# Fitting an antibody Fv to a Lysobacter DUF2188 protein

The binder covers a surface made of the target's arginine-rich amino terminus, a nearby loop that presents another arginine, and strands bearing aromatic side chains. The target is a DUF2188 domain-containing protein from Lysobacter, and the binder is an antibody Fv.

Target sequence: MRRVTFYAMQVGDHWEVACSQRGIEPQRHEDRARALAAAQEGAQGLWARERIATAVVVSEDDGGWHQAATYGDLLDF

Starting design: VH: EVQLQQSGPELVKPGASVKISCKASGYIDEHDVINWVKQSPEKSLEWIGEMKTRYAPPTYNQNFKAKATLTVDQSSSTAYMQLKSLTSEDSAVYYCARSDPDTNDPRAGAMDVWGTGTTVTVSS VL: DIQMTQSPASLSASVGATVTITCRTSENVKGDIAWYQQRQGKSPQLLVYAADNLADGVPSRFSGSGSGTQYSLKINSLQSEDVARYYCQHIGADYTTFGGGTQLEIK

The two are predicted to dock like this:
């Protein structure tokens, strides 16, 4: 089963948390720290309750992404 | 109904690069995943990697990390794969294929729409 | 890494026969298996997902089954249009892999 990813990303002057699952609306946050904390809570919670492997990725100023957390199955890539 | 139209065949010299396009007709949303798959002349299939249609990092098979670069142009609904430093071992048919990431759907990760295929021939 | 062993590599059978293609995994994959058909000169097409769910438009003579480390694609009442190459796929958390494929021919 594919890993479920939570995205903490900057959108204009605010931050959003989105998910690779459908039916979860993006959640607005004031700053990076709040978005990241919310994404980690979502990812850890989904693993804890459902045993679905999850990850948190966060957008960087340079347009790249950083993997901030992983819950469940370890990556070999 | 979604269809994936790929760019035409490529005949290239060793050491060159190619960029293959995969254009969606119809609706694809920000959750859809575009996979890339290599089919060798011996008909084996290898997963190269995947890219979501929005700002997410691609995920690569480690065997292709040095070979392939995946990108997407959202404005044209077109995914791209660049292959570099081509050798005769890169001669293959390359497919793009859509999958759904939503693990609440039993179809998640299965490739339910395949592109038309792009034949790459690296001359000897 | 999950290793995938698909068997047989090739298969020849008469119209009307029942054939079975098997995919064996090195670990329990919990039904995260899909099956594909590729006719000569065409792109692959999804037949079965989640081990035993038939994709839309696929004839009911196709079925998937299995659990743990062994999965099968069964074709009842084989038709001439079923001449194709068949692949299983494992869908992992961070990667996906394909079986080696099975070439089906009509006698």
């Amino acid at each position: 089963m594919r890993r479920v990813t939570f995205y903490a990303m900057q959108v204009g002057d605010h931050w959003e948390v989105a998910c690779s699952q459908r039916g979860i609306e993006p959640q607005r946050h004031e700053d990076r720290a709040r978005a990241l904390a919310a994404a980690q809570e979502g990812a850890q919670g989904l693993w804890a309750r459902e045993r679905i492997a999850t990850a948190v990725v966060v957008s960087e100023d340079d347009g790249g992404w950083h993997q901030a957390a992983t819950y469940g199955d370890l990556l070999d890539f | 109904e979604v269809q994936l139209q790929q760019s035409g065949p490529e005949l290239v010299k060793p050491g060159a690069s190619v960029k293959i396009s995969c254009k969606a007709s119809g609706y694809i949303d920000e959750h859809d995943v575009i996979n890339w798959v290599k089919q060798s002349p011996e008909k084996s299939l290898e997963w190269i990697g995947e890219m979501k249609t929005r700002y997410a990092p691609p995920t690569y098979n480690q065997n292709f990390k040095a070979k392939a670069t995946l990108t997407v142009d959202q404005s044209s609904s077109t995914a791209y794969m660049q292959l570099k430093s081509l050798t005769s071992e890169d001669s293959a048919v390359y497919y793009c294929a859509r999958s759904d990431p939503d693990t609440n759907d039993p179809r998640a990760g299965a490739m339910d729409v395949w592109g038309t295929g792009t034949t790459v021939t690296v001359s000897s | 890494d999950i290793q995938m062993t698909q068997s047989p590599a090739s298969l020849s059978a008469s119209v009307g026969a029942t054939v079975t293609i098997t995919c064996r995994t090195s670990e329990n994959v919990k039904g995260d298996i899909a099956w594909y058909q590729q006719r000569q000169g065409k792109s692959p097409q999804l037949l079965v997902y989640a081990a035993d769910n038939l994709a839309d438009g696929v004839p009911s003579r196709f079925s998937g089954s299995g659990s743990g480390t062994q999965y099968s694609l069964k074709i009842n009442s084989l038709q001439s249009e079923d001449v194709a190459r068949y692949y299983c796929q494992h869908i992992g958390a961070d990667y996906t892999t394909f079986g080696g494929g099975t070439q089906l021919e009509i006698k």

Binder residues carry the label VH or VL, and all others belong to the target. Numbering is sequential along each chain and follows no antibody scheme. All structures and outcomes here are computed predictions about the interface, not measurements.

Each round is compared with the baseline, the best design up to that point.

## Round 1: VH H31F

What happens when phenylalanine replaces this CDR-H1 histidine? Predicted affinity falls, and the baseline stays. The histidine hydrogen-bonds to the backbone of target C19 and lies against S20 and R22. Phenylalanine rests on Y7 and A18 instead. Its ring cannot form that hydrogen bond, and the new nonpolar contacts apparently do not make up the loss.

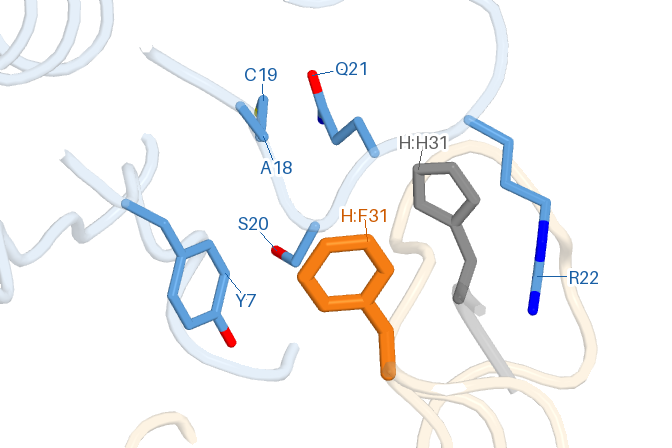
VH H31F is shown with Y7, A18 and C19 to R22, with the old side chain gray, the new one orange and target residues blue. These views use one predicted model apiece and draw its polar contacts as dashes; some don't hold up in repeat predictions, and the text doesn't count them.

## Round 2: VH E50W

How does tryptophan fare at this CDR-H2 position? It is predicted to destabilize the complex severely and is dropped. The glutamate forms a salt bridge with target R2, whereas the variant cannot be placed reliably on the target. Losing the charge and adding a bulky ring could both contribute.

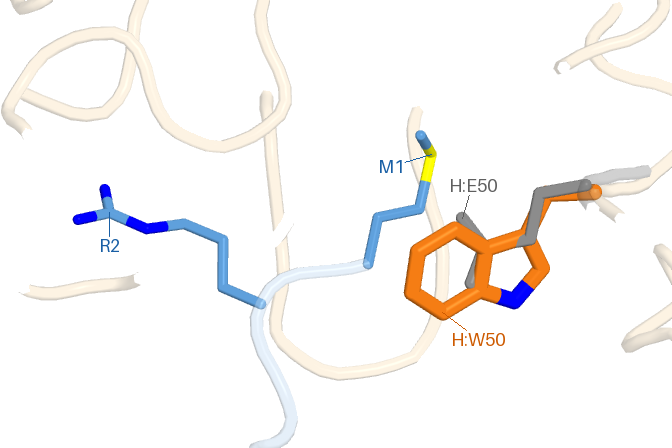
VH E50W is shown near target M1 and R2.

## Round 3: VH D29Y

What does tyrosine do in place of this CDR-H1 aspartate? Predicted binding is reduced, so the aspartate stays. Its salt bridge with target R22 becomes a simple contact with the tyrosine, and VH H31 loses its hold on C19 and R22. An aromatic ring can lie against arginine, but here it seems a poor exchange for an opposite charge.

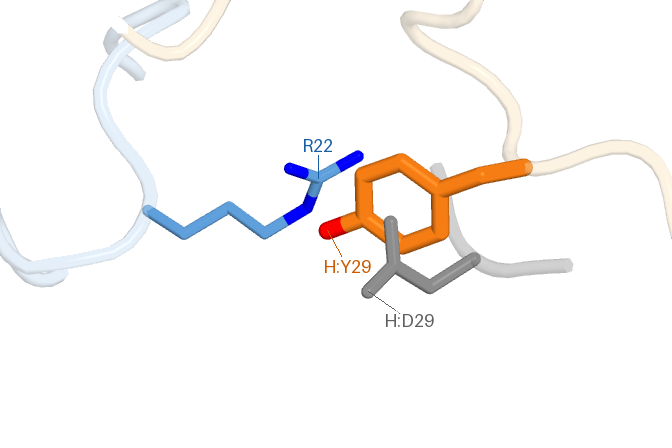
VH D29Y is shown with target R22.

## Round 4: VL D94Y

How does the same exchange play out in CDR-L3? Predicted affinity falls, and the substitution is discarded. The aspartate pairs with target R3 and touches F77. Tyrosine contacts R3, D73 and F77 and hydrogen-bonds to the T54 backbone.

R3 finds new partners in VH E50 and VH T59, and VH D102 gains a bond to the R22 backbone, while VH H31 and VH P101 lose contacts with R22 and S20, respectively. These gains apparently do not offset the losses, including the original salt bridge.

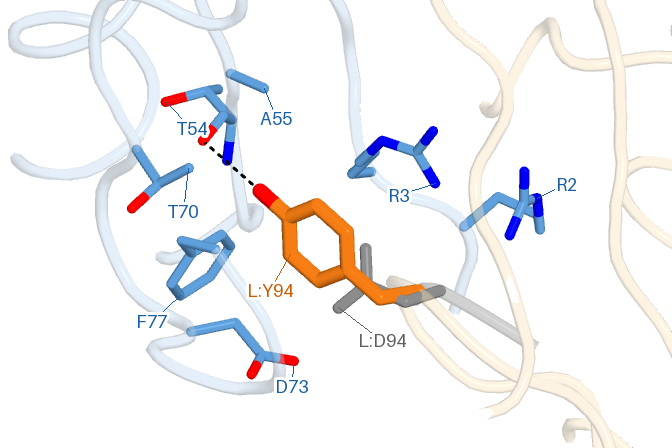
VL D94Y is shown with target residues including R3, T54, D73 and F77.

## Round 5: VL G92Y

What follows when this CDR-L3 glycine becomes tyrosine? Predicted binding is sharply reduced, and glycine is retained. Its backbone hydrogen-bonds to target R2, while the variant has no trustworthy binding geometry. Glycine takes little room and allows unusual backbone angles, so tyrosine may crowd the site or reshape the loop.

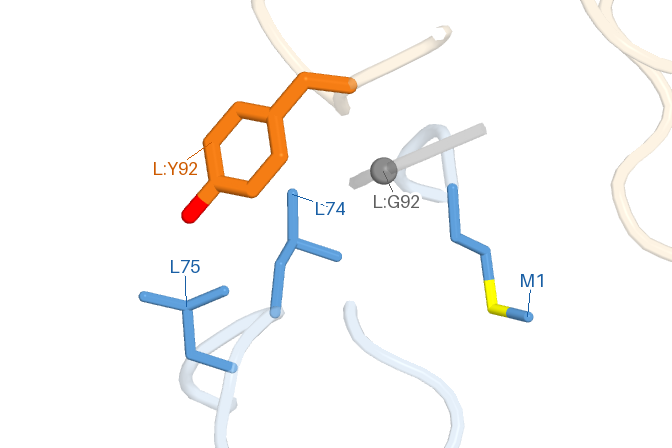
VL G92Y is shown near target M1, L74 and L75.

## Round 6: VH Y55N, VH P57N and VL Y95T

How do these three polar replacements fare together? They are predicted to destabilize the complex greatly, and none is kept. In the baseline, VH P57 rests on target W65, VH Y55 has no consistent partner, and VL Y95 touches F77 and bonds to R2 through its backbone. The variant's placement is uncertain. Lost nonpolar surface is a plausible cause, but no single substitution can be blamed.

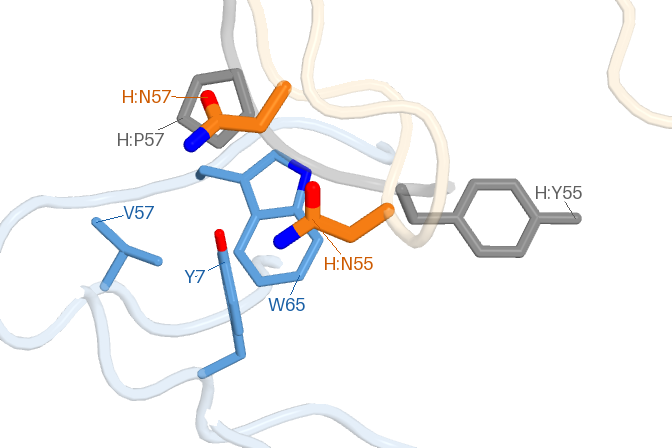
VH Y55N and VH P57N are shown near target Y7, V57 and W65, with the variant laid onto the earlier design's pose.

## Round 7: VL I91R

What is the effect of arginine at this CDR-L3 position? Predicted affinity drops steeply, so the baseline holds. The isoleucine lies against target R2 and forms a backbone-to-backbone hydrogen bond with M1. No dependable arrangement emerges for the variant. A long, positive side chain is probably unwelcome so close to R2.

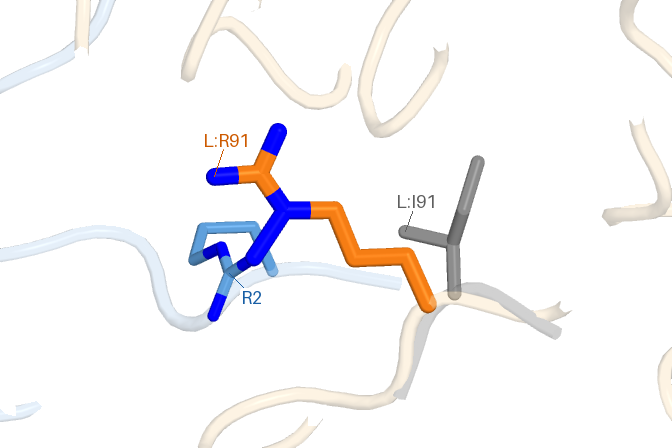
VL I91R is shown beside target R2.

## Round 8: VL D32N

What changes when this CDR-L1 aspartate becomes its neutral amide? Predicted binding is reduced, and aspartate remains. Both residues touch target M1 and hydrogen-bond to its backbone, so the contacts do not explain the difference. One possibility is that the negative charge complements the positive amino-terminal region.

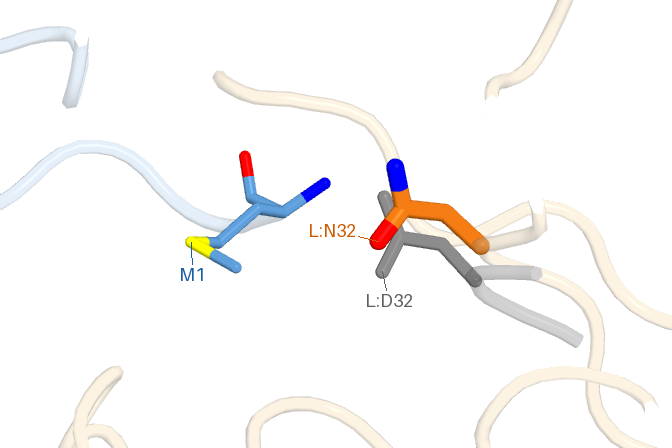
VL D32N is shown with target M1.

## Round 9: VH D100N, VH T103E and VL D94E

What comes of rearranging acids in CDR-H3 and CDR-L3? Predicted affinity falls a long way, and the set is rejected. In the baseline, VH D100 pairs with target R22, VL D94 pairs with R3, and VH T103 touches M1 and V4 while hydrogen-bonding to Q21. The variant's binding mode is unresolved. A removed charge, a longer acid and a new charge beside nonpolar residues could each matter.

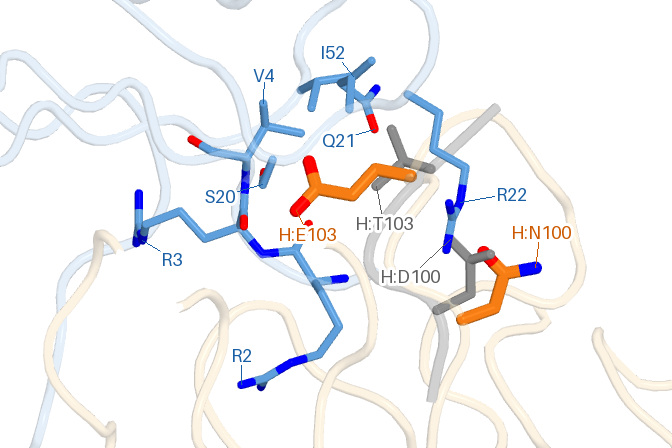
VH T103E and VH D100N are shown near target V4, Q21 and R22, with the variant laid onto the earlier design's pose.

## Round 10: VH D32H

How does histidine compare with aspartate at this CDR-H1 site? Predicted binding is essentially unchanged, and the baseline stays. The salt bridge to target R22 becomes a hydrogen bond, and VH H31 loses its bond to the C19 backbone. With VH D29 and VH D100 also near R22, this particular charge may be redundant.

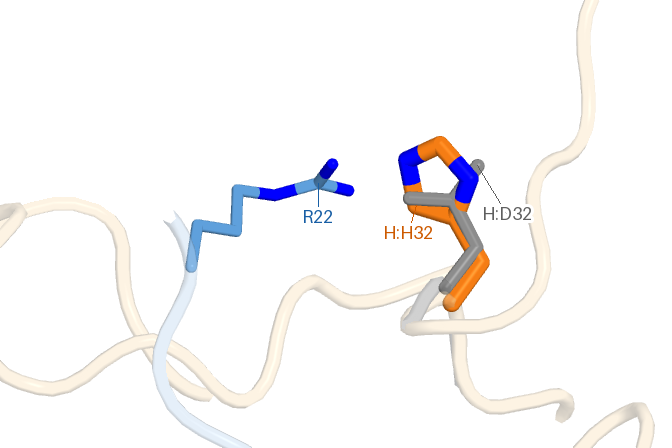
VH D32H is shown with target R22.

## Round 11: VH H31N, VH D102W and VH T103L

What results from an amide in CDR-H1 and two hydrophobic residues in CDR-H3? The combination is predicted to destabilize the complex and is set aside. VH N31 only grazes target C19, S20 and Q21, without the histidine's hydrogen bond. VH W102 touches R22, where the aspartate also reached Q21. VH L103 meets Q21, L46 and I52, giving up M1, V4 and the hydrogen bond to Q21. Lost polar anchoring may be responsible, though the effects cannot be separated.

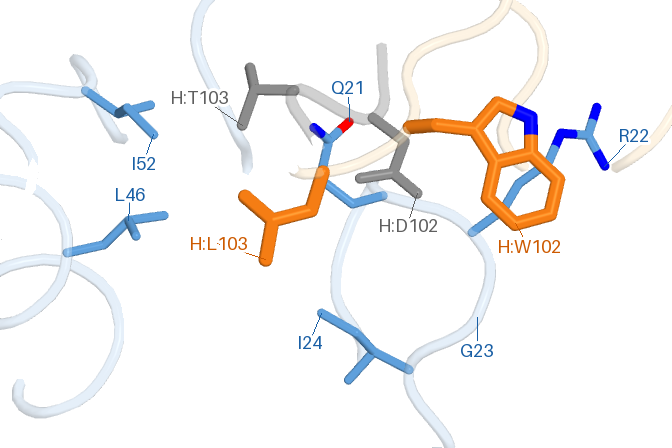
VH T103L and VH D102W are shown near target Q21, R22, L46 and I52, with the old binder laid onto the new pose.

## Round 12: VH P101E

What happens when this CDR-H3 proline becomes glutamate? Predicted affinity rises, and the variant becomes the baseline. Glutamate preserves the contact with target S20 and adds a hydrogen bond to Y7, which proline's side chain cannot make.

Elsewhere, VH K52 gains hydrogen bonds to T5 and Y7, and VH H31 switches from the backbone of C19 to that of S20. The VH D32 salt bridge to R22 and the VL A93 backbone bond to R3 disappear. The benefit may reflect this wider resettling as well as the glutamate's own bond.

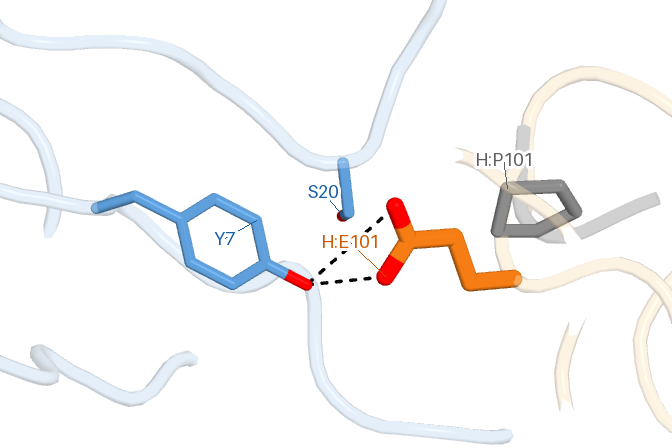
VH P101E is shown with target Y7 and S20.

## Round 13: VH T103H, VL A93D and VL Y95M

How do these substitutions around the target's amino terminus fare? Predicted binding is greatly reduced, and none carries forward. VH H103 bonds to the R2 backbone but lacks threonine's bond to Q21. VL D93 trades alanine's backbone bond with M1 for bonds to R2 and R3, including a salt bridge to R3. VL M95 loses tyrosine's faint contact with R2.

Meanwhile, VL D94 loses its salt bridge to R3, VH K52 releases T5, and VH Y55 leaves W65. The new acid may merely displace its neighbor, but its role is not isolated.

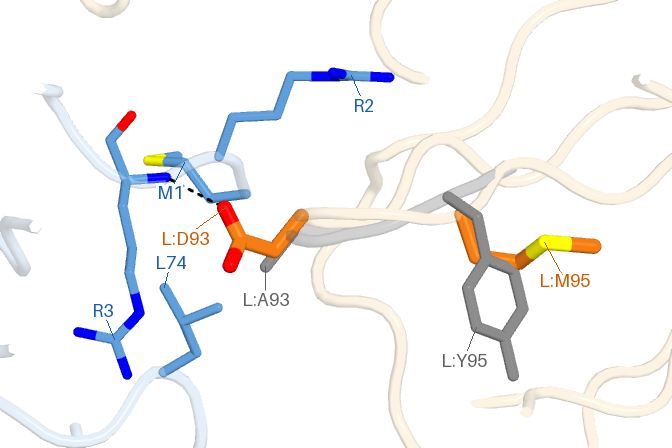
VL A93D and VL Y95M are shown near target M1, R2, R3 and L74, with the old binder laid onto the new pose.

## Round 14: VH D29Y, VH E101R and VH T103S

What do these three VH substitutions do together? They are predicted to destabilize the complex strongly, so the baseline stands. VH Y29 has no lasting target contact to replace the salt bridge with R22, although VH D105 now pairs with that arginine. VH R101 keeps the interactions with Y7 and S20. VH S103 keeps M1 and Q21 but loses R2, and VH H31 lets go of S20.

Removing two acids and adding a base probably suits this positive surface badly. VH D29Y was unfavorable alone in round 3, but its share here is unknown.

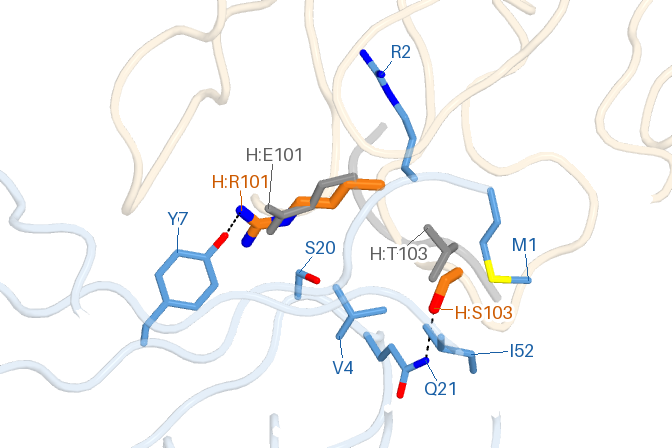
VH T103S and VH E101R are shown with target residues including M1, R2, Y7, S20 and Q21.

## Round 15: VL Y95M

What does this CDR-L3 methionine do by itself? Predicted affinity holds about level, and tyrosine stays. Either side chain only brushes target R2, so the ring seems to contribute little in this baseline. That points toward the other two substitutions, or the combination, as the source of the loss in round 13.

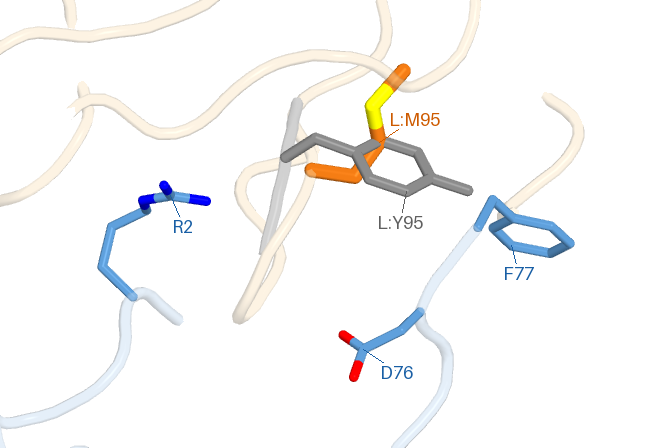
VL Y95M is shown near target R2, D76 and F77.

## Round 16: VH P57L, VH D100S and VL D52S

What follows from one leucine and two serines? Predicted binding is improved, and all three enter the baseline. VH L57 touches target V57 and W65, as the proline does by this stage. VH S100 gives up the salt bridge to R22, and VL position 52 has no regular target contact before or after.

VH Y55 gains Y7, VH T103 gains V4, and VH N104 moves its hydrogen bond from Q21 to the R22 backbone. VH K52 loses its bond to Y7, and VH R54 leaves that ring. Better nonpolar fit may explain the gain, but this round cannot assign credit.

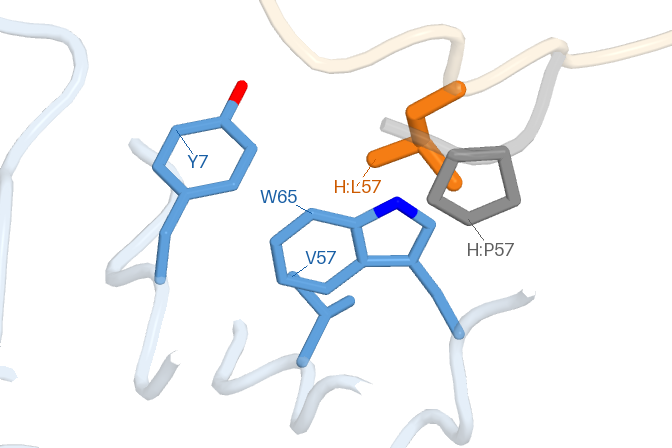
VH P57L is shown with target Y7, V57 and W65, with the old binder laid onto the new pose.

## Round 17: VH L57P

What happens if proline returns while both serines remain? Predicted affinity falls, so leucine is kept. Proline touches target W65 but no longer V57. VH A56 gains contacts with Y7 and W65, while VH T103 loses V4 and VL A93 loses a contact with R3. This reversal isolates a benefit from leucine, whose longer, more flexible side chain probably fits the hydrophobic patch better.

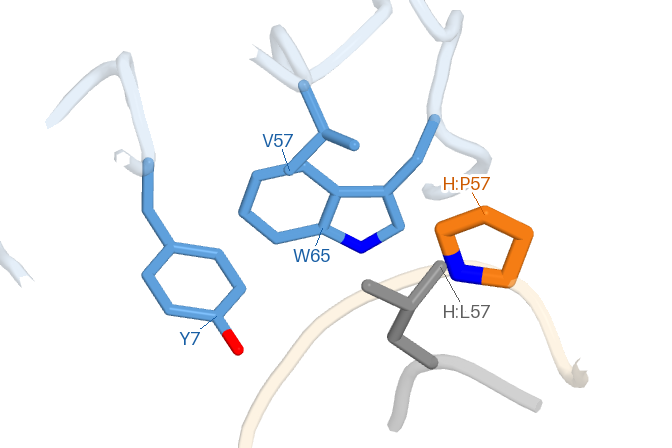
VH L57P is shown with target Y7, V57 and W65.

## Round 18: VH K52A

What is the effect of trimming this CDR-H2 lysine to alanine? It is predicted to stabilize the complex and is adopted. The lysine's hydrogen bond to target T5 goes, and alanine only skims Y7. However, VH Y55 now reaches A18, and VH L57 reaches Y7.

VH E101 loses its bond to Y7, and VH N104 loses Q21 and R22. Removing a long, charged side chain may let the neighbors settle onto the strands, outweighing the lost hydrogen bonds.

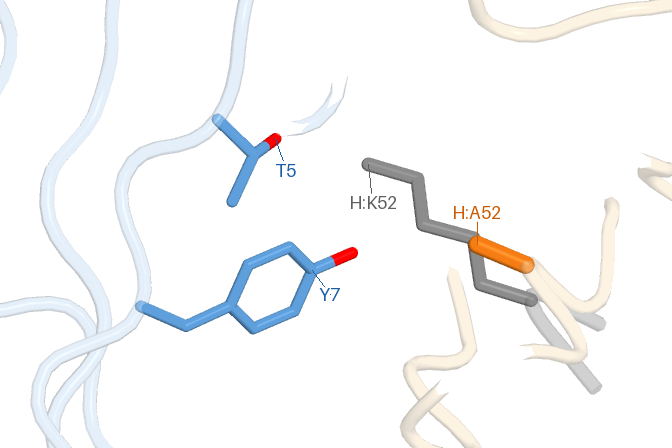
VH K52A is shown with target T5 and Y7.

## The resulting design

The best design overall comes from round 18 and carries VH K52A, VH P57L, VH D100S, VH P101E and VL D52S. Its predicted binding is greatly improved over the start, and its interface is modelled with confidence.

Final design: VH: EVQLQQSGPELVKPGASVKISCKASGYIDEHDVINWVKQSPEKSLEWIGEMATRYALPTYNQNFKAKATLTVDQSSSTAYMQLKSLTSEDSAVYYCARSSEDTNDPRAGAMDVWGTGTTVTVSS VL: DIQMTQSPASLSASVGATVTITCRTSENVKGDIAWYQQRQGKSPQLLVYAASNLADGVPSRFSGSGSGTQYSLKINSLQSEDVARYYCQHIGADYTTFGGGTQLEIK

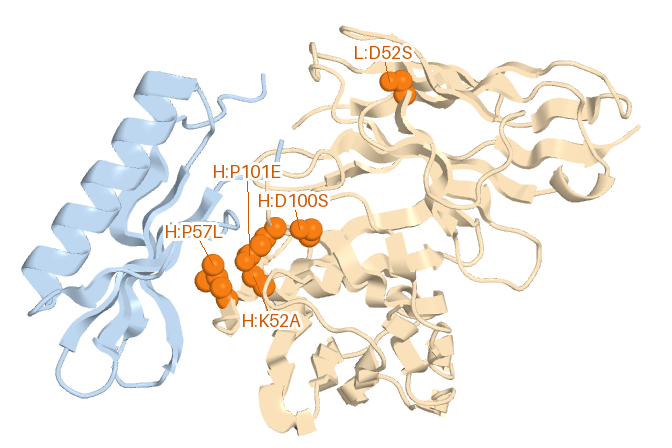
The whole final complex is shown with the target pale blue, the binder pale orange and the side chains that differ from the start as orange spheres.

## What this target wants from a binder

The predictions favor well-placed acids facing the target's arginines: VH E50 for R2, VL D94 for R3 and VH D29 for R22, which also pairs with VH D102 in the final model. Not every acid is needed, since VH D32 can become histidine and VH D100 is absent from the best design.

At the amino terminus, they favor aspartate at VL 32 and an intact CDR-L3 stretch of VL I91, VL G92 and VL A93, whose backbone grips the target's. Along the S20 to R22 loop, they favor histidine at VH 31 and glutamate over proline at VH 101. VH T103 links Q21 to the terminus, though it was never varied alone.

On the strands, they favor nonpolar contact with Y7, M9, A18, V57 and W65, supplied by VH Y55 and VH L57, with a small residue at VH 52 alongside. They disfavor aromatic replacements for VH D29, VH E50, VL D94 or VL G92, added positive charge beside R2, and new contacts made at the expense of these anchors.